The target is the doublecortin domain of serine/threonine-protein kinase GL21140 from Drosophila persimilis.

Target sequence: HRIKFYRNGDRFYPGITIPVSNERYRSFESLYEDLTRLLEENVKIPGAVRTIYDMVGKKITALEELEDGQSYVCSCNNENFKKVDYN

Starting minibinder: SYAEEFKKDYKKLKTSEEKMYLIANIAHFYVKNNLEPDVELFKEMLKAAKELAKEGEIESYLIENYSYMLEKRIKEAQ

Folding the sequences together gives this model.
């Protein structure tokens, strides 16, 4: 699967597309760790990625819920989902 | 120079939204492609970001994030 990830509340960030598979990530938490590292290279974030939302703010809780070619939003710490026109 | 092209392109834009997109798109292009920062260009982009902050149309946390990113890249290149 190739999945695009945005930064919560940053409509100017075009996102980062990465390969996501069970071979690449042992757990959903390991995806969070990699997303934290990748996002820190691209944008300033207030902490580690803790939540992934779909584009309407529904929380994603497992790797199996991620769909190929779809986009998701990375949320850090306990921040709420921000609905903006993601780039 | 890319700094002069940025200034030219930036000046044509009508809204703070468009201006912020231009700054962000260039900044992210450099990161995505692992390009060595162009210090003169990034200084012009930082100047433009500071002008956007004075206009008050773009959320301050967004301008602060991009300014931080640009300042960091300028320091690393010097």

Every structure and binding effect described here is computed, not measured.

The first round makes Glu17Gln/Tyr21Asp/Asn65Phe/Ser67Tyr in the binder, and predicted binding is greatly reduced. In the starting design, Glu17 forms a salt bridge with target Arg11, Tyr21 hydrogen-bonds to that arginine's backbone, and both lie against target Phe12. Binder Asn65 rests on target Lys44, while Ser67 has no regular partner. The variant cannot be placed reliably on the target, so no single change can be blamed. The starting sequence remains the working design.

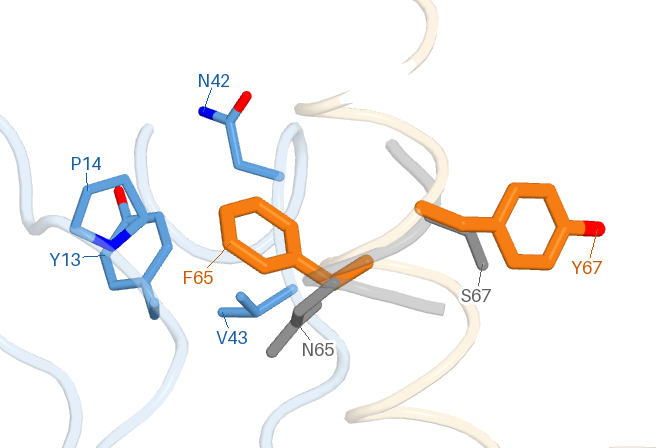
Asn65Phe/Ser67Tyr near target Tyr13, Pro14, Asn42 and Val43, with the old binder overlaid on the new pose, old side chains gray, new ones orange and target residues blue. Here and below, any dashes link polar atoms that lie close in one sampled model; the text goes by what most predictions agree on, which may be fewer bonds.

With Tyr21Arg/Glu59Asp, predicted binding is essentially unchanged. Binder Arg21 keeps the tyrosine's backbone hydrogen bond and its contact with target Phe12, although it brings a positive charge close to target Arg11. In the binder's loop, the shorter Asp59 still forms a salt bridge with that arginine. Both replacements appear able to do the old jobs, but neither is adopted.

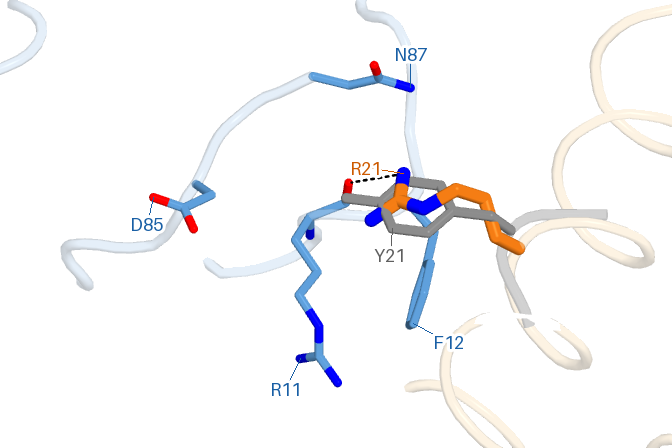
Tyr21Arg with target Arg11, Phe12, Asp85 and Asn87.

Next comes Glu17Leu/Met69Gln, which improves predicted binding. On binder helix 2, Leu17 gives up the salt bridge to target Arg11 but stays against Phe12. On helix 4, Gln69 trades methionine's contact with target Asn42 for packing against Val43 and a hydrogen bond to its backbone. Either the new bond or a more hydrophobic neighbour for the phenyl ring could account for the gain. Both changes enter the working design.

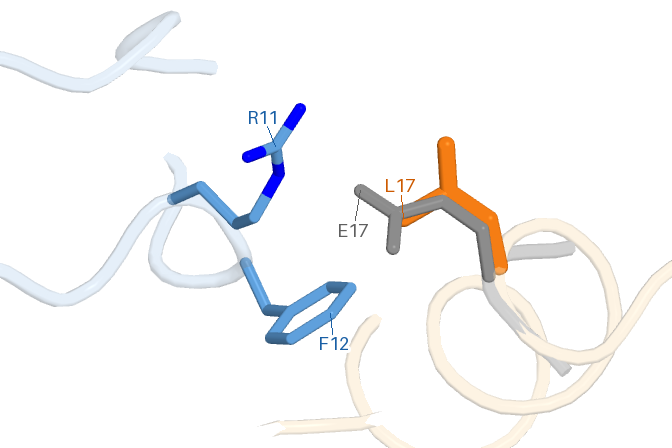
Glu17Leu beside target Arg11 and Phe12.

Leu17Glu/Val31Phe brings a large predicted loss. Binder Glu17 recovers its salt bridge, but Phe31 only grazes target Asn42, where valine sat against both Glu41 and Asn42. Despite some new hydrogen bonds from helix 2, helix 4 loses those from Tyr61 to the target's Gly9 backbone and from Tyr66 to target Asp10. The pair may shift how the binder sits, and it is dropped.

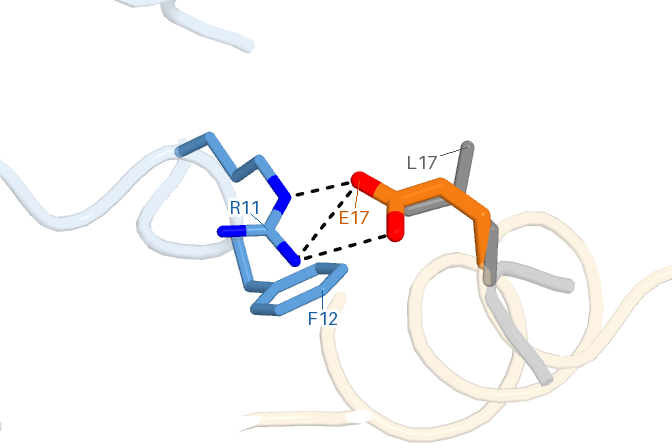
Leu17Glu with target Arg11 and Phe12.

Predicted binding is reduced by Tyr21Arg/Gln69Met. Binder Arg21 still touches target Phe12 but here lacks the hydrogen bond to the Arg11 backbone. Binder Met69 cannot replace glutamine's bond to target Val43 and makes only marginal contact with Asn42. Losing backbone anchors at both ends of the site plausibly explains the result. The working design keeps Tyr21 and Gln69.

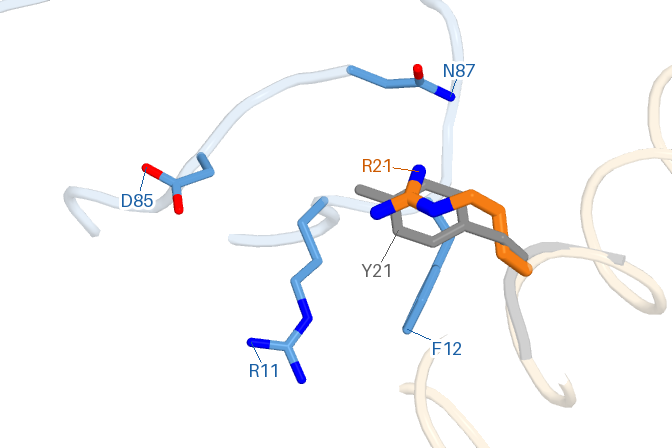
Tyr21Arg among target Arg11, Phe12, Asp85 and Asn87.

The next round tries Leu62Phe/Gln69Asn, and predicted binding falls sharply. Binder Phe62 keeps leucine's contacts with target Asp10 and Phe12 and adds Gly9, but binder Ala24 and Ile58 lose touch with Phe12, as though the larger ring disturbs the fit around it. The shorter Asn69 bonds to the backbone of target Glu41 and Asn42 instead of Val43. Neither change is kept.

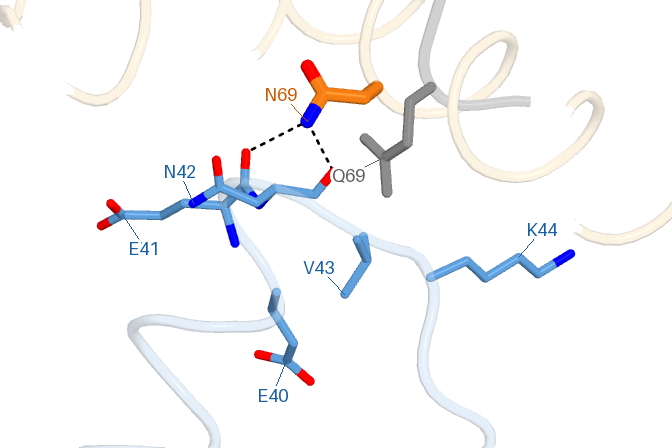
Gln69Asn alongside target residues Glu40 to Lys44.

Tyr21Met/Gln69Val probably reduces predicted binding. Binder Met21 preserves packing against target Phe12, and Val69 against target Val43, but neither side chain can donate its predecessor's hydrogen bond to the target backbone. A new bond from binder Arg73 to the backbone of target Glu41 may not be enough to compensate. The working design stays as it is.

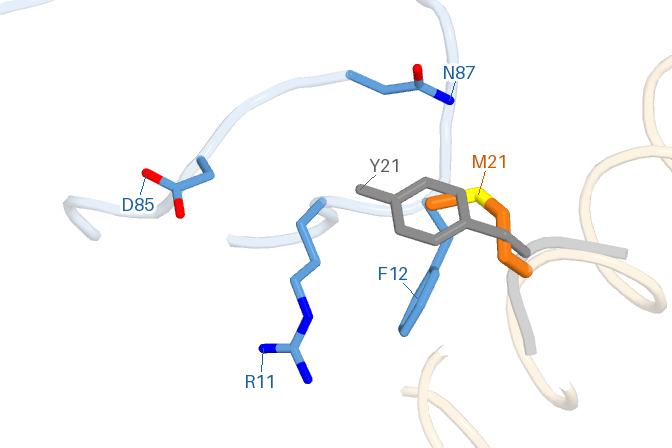
Tyr21Met with target Arg11, Phe12, Asp85 and Asn87.

Met20Trp/Asn65Trp results in a large predicted loss. Binder Met20 normally lies against target Phe12, and Asn65 against target Lys44. With tryptophan at both positions, no dependable binding arrangement emerges. The indole rings may be too bulky for one or both sites, and the pair is discarded.

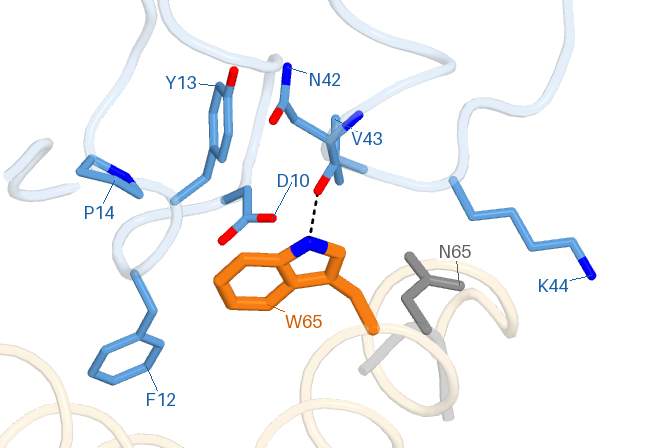
Asn65Trp with target Asp10, Phe12, Tyr13, Pro14 and Asn42 to Lys44.

Asp9Glu/Tyr21Arg/Val31Phe/Gln69Met gives a slight predicted gain. Binder Met69 gives up glutamine's hydrogen bond but now stretches along target Asn42, Val43 and Lys44, while Phe31 settles against target Asn42. Binder Arg21 retains only the contact with target Phe12, and position 9 on helix 1 has no stable contact either way.

Val31Phe and Tyr21Arg/Gln69Met each belonged to an earlier predicted loss, so context matters. Perhaps Phe31 and Met69 fit their shared patch better together, though this round does not isolate that effect. All four changes are carried forward.

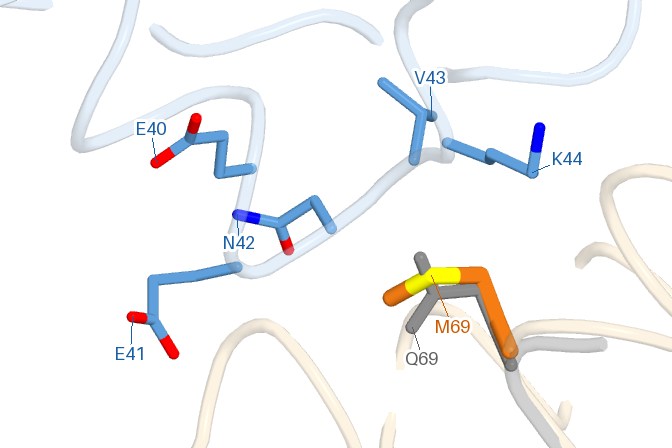
Gln69Met beside target residues Glu40 to Lys44.

Predicted binding is slightly improved by Leu17Glu/Lys72Met. Binder Glu17 restores the salt bridge to target Arg11 while still touching Phe12, as a carboxylate on a short hydrocarbon stem can. Position 72 on helix 4 makes no lasting contact as lysine or methionine. The salt bridge is a tempting explanation, but the same change accompanied a large predicted loss when paired with Val31Phe, so any benefit seems to depend on its surroundings. The working design takes both changes.

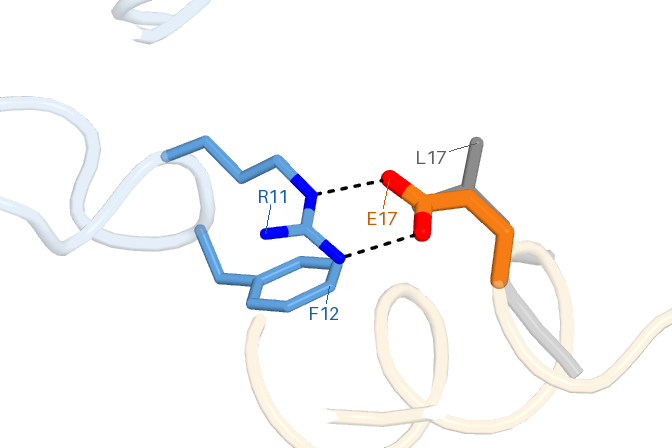
Leu17Glu next to target Arg11 and Phe12.

After Met20Asn/Arg73Ser, predicted binding is much reduced. A short polar amide replaces the methionine that lay against target Phe12, and serine is likely too short for arginine's hydrogen bond to the target's Glu41 backbone. Either could matter, but the modelled complex is too uncertain to show new contacts. The binder keeps Met20 and Arg73.

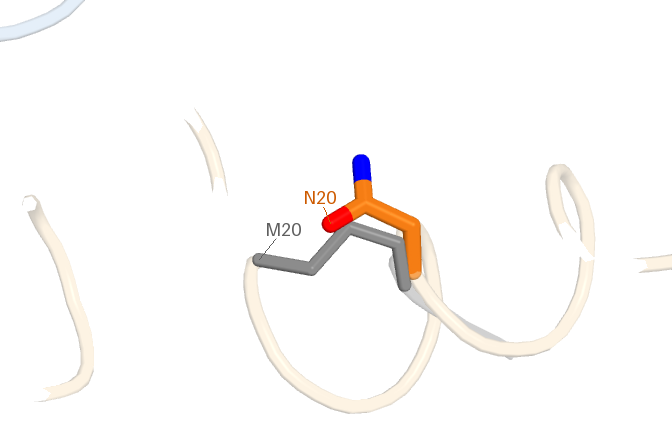
Met20Asn with the old binder overlaid on the new pose and no target residue near enough to draw.

Met20Leu/Glu59Ser produces a large predicted loss. Binder Ser59 no longer engages the target, removing the loop's salt bridge to Arg11. Leu20 still meets target Phe12, but binder Ala24 and Ile58 come away from that ring, and Tyr61 loses its bond to target Gly9. The missing charge, leucine's branched shape or both may be responsible. The pair is set aside.

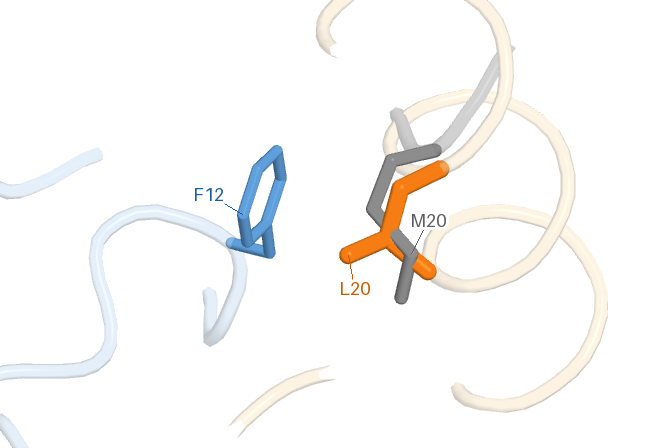
Met20Leu beside target Phe12.

The following round makes Glu17Trp/Met69Arg, which strongly reduces predicted binding. Binder Trp17 lies against target Arg11 and Phe12 but cannot form a salt bridge, and the bridge from binder Glu59 disappears too. Arg69 hydrogen-bonds to the backbone of target Glu41 and Asn42 while giving up methionine's contacts with Val43 and Lys44. The new bonds apparently do not repay the lost charge pairing and packing, and neither change is retained.

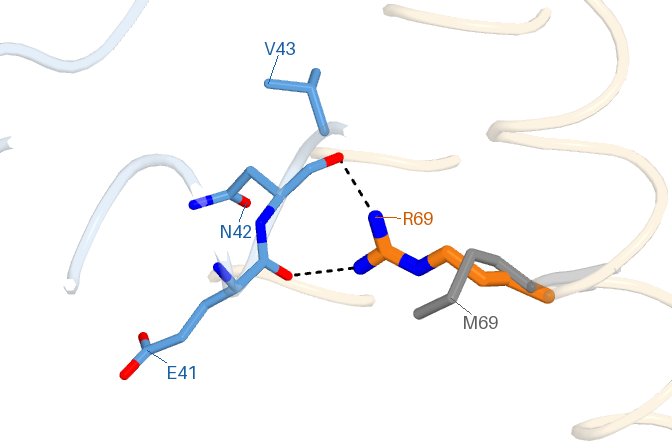
Met69Arg near target Glu41, Asn42 and Val43, with the old binder superposed on the new pose.

Glu17Gln/Leu46Ile/Met69Asn/Met72Asp leads to a steep predicted loss. Binder Gln17 offers target Arg11 a neutral hydrogen bond in place of a salt bridge and no longer touches Phe12. Asn69 reaches only target Lys44, while binder positions 46 and 72 have no consistent contact before or after. The thinner contacts at 17 and 69 are the likeliest cause, though indirect effects remain possible. The working design is unaltered.

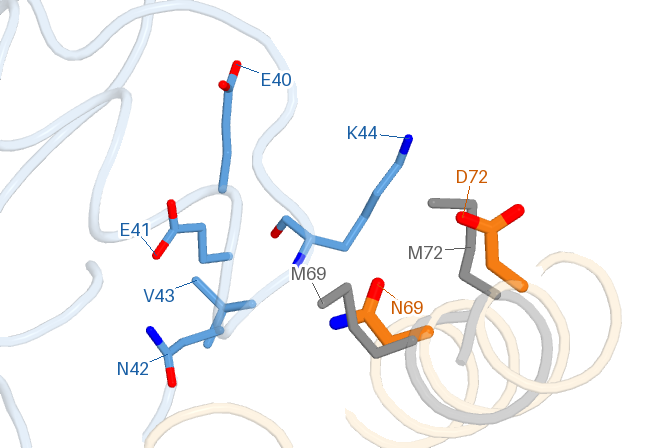
Met69Asn/Met72Asp with target residues Glu40 to Lys44.

With Phe31Val/Leu62Thr, predicted binding is greatly reduced. Binder Val31 only brushes target Glu41 and Asn42. Thr62 keeps contact with target Phe12 but loses Asp10, and binder Tyr66 also loses its packing and hydrogen bond to that aspartate. Together with the Leu62Phe round, this suggests that leucine's size and shape suit position 62, although neither round changes it alone. Phe31 and Leu62 stay.

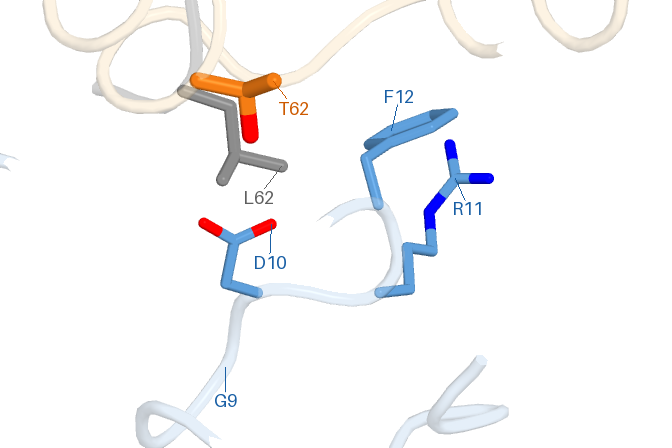
Leu62Thr with target Gly9, Asp10, Arg11 and Phe12.

Asn33Tyr/Lys43Glu reduces predicted binding. Neither binder position makes a persistent contact with the target before or after, so the contacts do not explain this result. The changes are left behind.

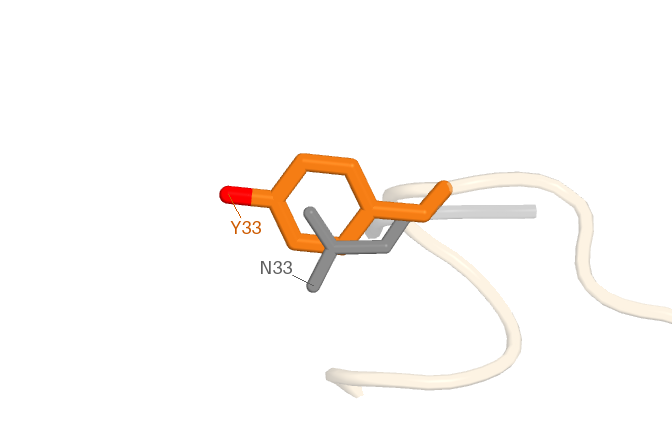
Asn33Tyr, with no target residue close enough to be shown.

For Arg21Asn/His28Tyr/Phe31Tyr/Tyr68Trp, the outcome is a predicted loss. Binder Asn21 removes a like charge near target Arg11, and Tyr28 adds target Asn42 to histidine's contacts with Tyr13 and Pro14. Tyr31 hydrogen-bonds to target Glu41 and Asn42, while Trp68 extends from target Lys44 across Val43 and Asn42. However, binder Ala24 leaves target Phe12, and Met69 leaves target Val43. The larger aromatics may gain their contacts at the expense of existing packing. None of the changes is adopted.

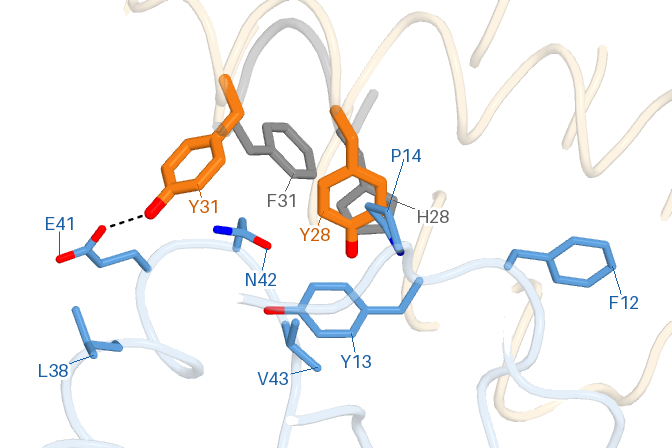
His28Tyr/Phe31Tyr with target Phe12 to Pro14, Leu38 and Glu41 to Val43.

Phe29Lys/Glu59Asp slightly improves predicted binding. Binder Asp59 maintains the salt bridge to target Arg11, and position 29 on helix 2 has no regular target partner in either form. The contacts offer no clear reason for the gain, and Glu59Asp was earlier part of a neutral round. Both changes join the working design.

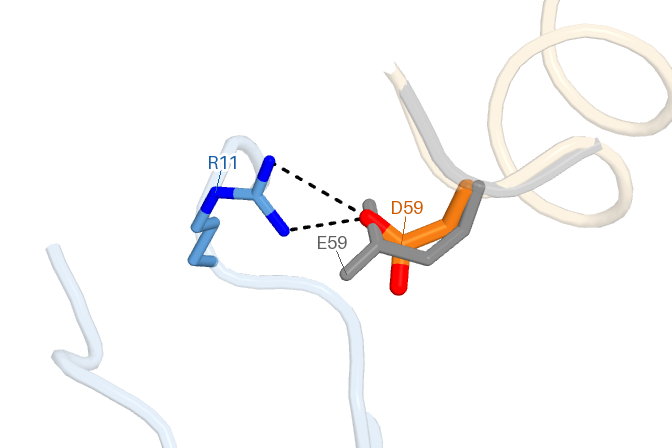
Glu59Asp beside target Arg11.

Asn25Lys/Lys43Glu/Met45Lys/Asp59Glu gives a large predicted loss. Of these binder positions, only 59 had a stable contact, and glutamate there has already proved able to pair with target Arg11. The other changes might disturb the binder's fold or charge distribution, but with no trustworthy model of the complex, that is conjecture. The variant is not kept.

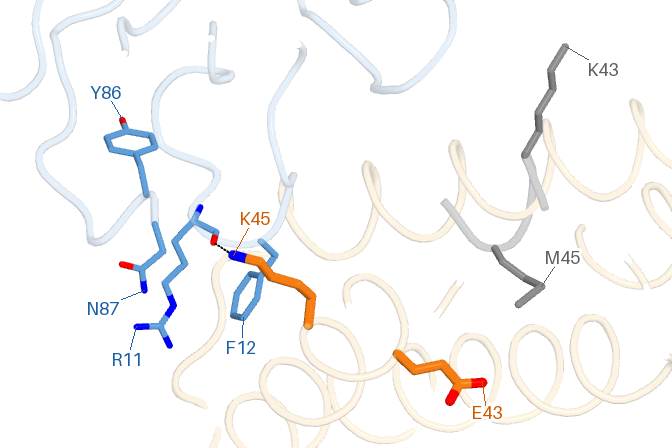
Met45Lys/Lys43Glu with target Arg11, Phe12, Tyr86 and Asn87, the old binder overlaid on the new pose.

The best design overall is the working design reached with Phe29Lys/Glu59Asp. Its predicted binding is greatly improved over the start, and its interface is modelled with confidence. Positions 17 and 69 have returned to their original residues, leaving the net changes Asp9Glu/Tyr21Arg/Phe29Lys/Val31Phe/Glu59Asp/Lys72Met.

Final sequence: SYAEEFKKEYKKLKTSEEKMRLIANIAHKYFKNNLEPDVELFKEMLKAAKELAKEGEIDSYLIENYSYMLEMRIKEAQ

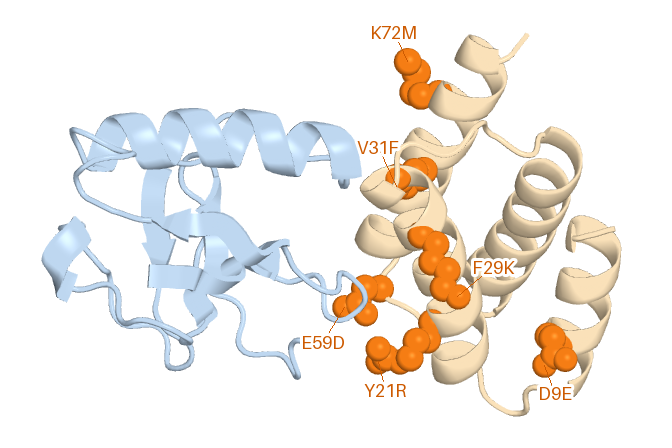
The whole final complex, with the target pale blue, the binder pale orange and side chains that differ from the start as orange spheres.

The predictions favor a binder that fits closely around target Phe12. Binder Met20, Ala24, Ile58, Leu62 and Tyr66 supply a largely hydrophobic surround, joined by Glu17 and by arginine or tyrosine at 21. Every round in which Ala24 is seen to leave that ring is a predicted loss. Next to it, target Arg11 is best served by an acid of either length at binder position 59 and, in the final setting, glutamate at 17, though leucine also works there. Binder Tyr61 and Tyr66 add hydrogen bonds to the target's Gly9 backbone and Asp10, and His28 covers target Tyr13 and Pro14.

Along target Glu41 to Lys44, the predictions favor binder Phe31 together with a long, flexible Met69, with Val31 and Gln69 as a close alternative. Binder Asn65 and Tyr68 rest against target Lys44, and Arg73 reaches the backbone of target Glu41.

Because the changes always come in groups, the warnings are inferences. The predictions argue against replacing Met20 or Leu62, removing the acid at 59, putting a short or charged side chain at 69, and adding bulky aromatics simply to touch more of the target.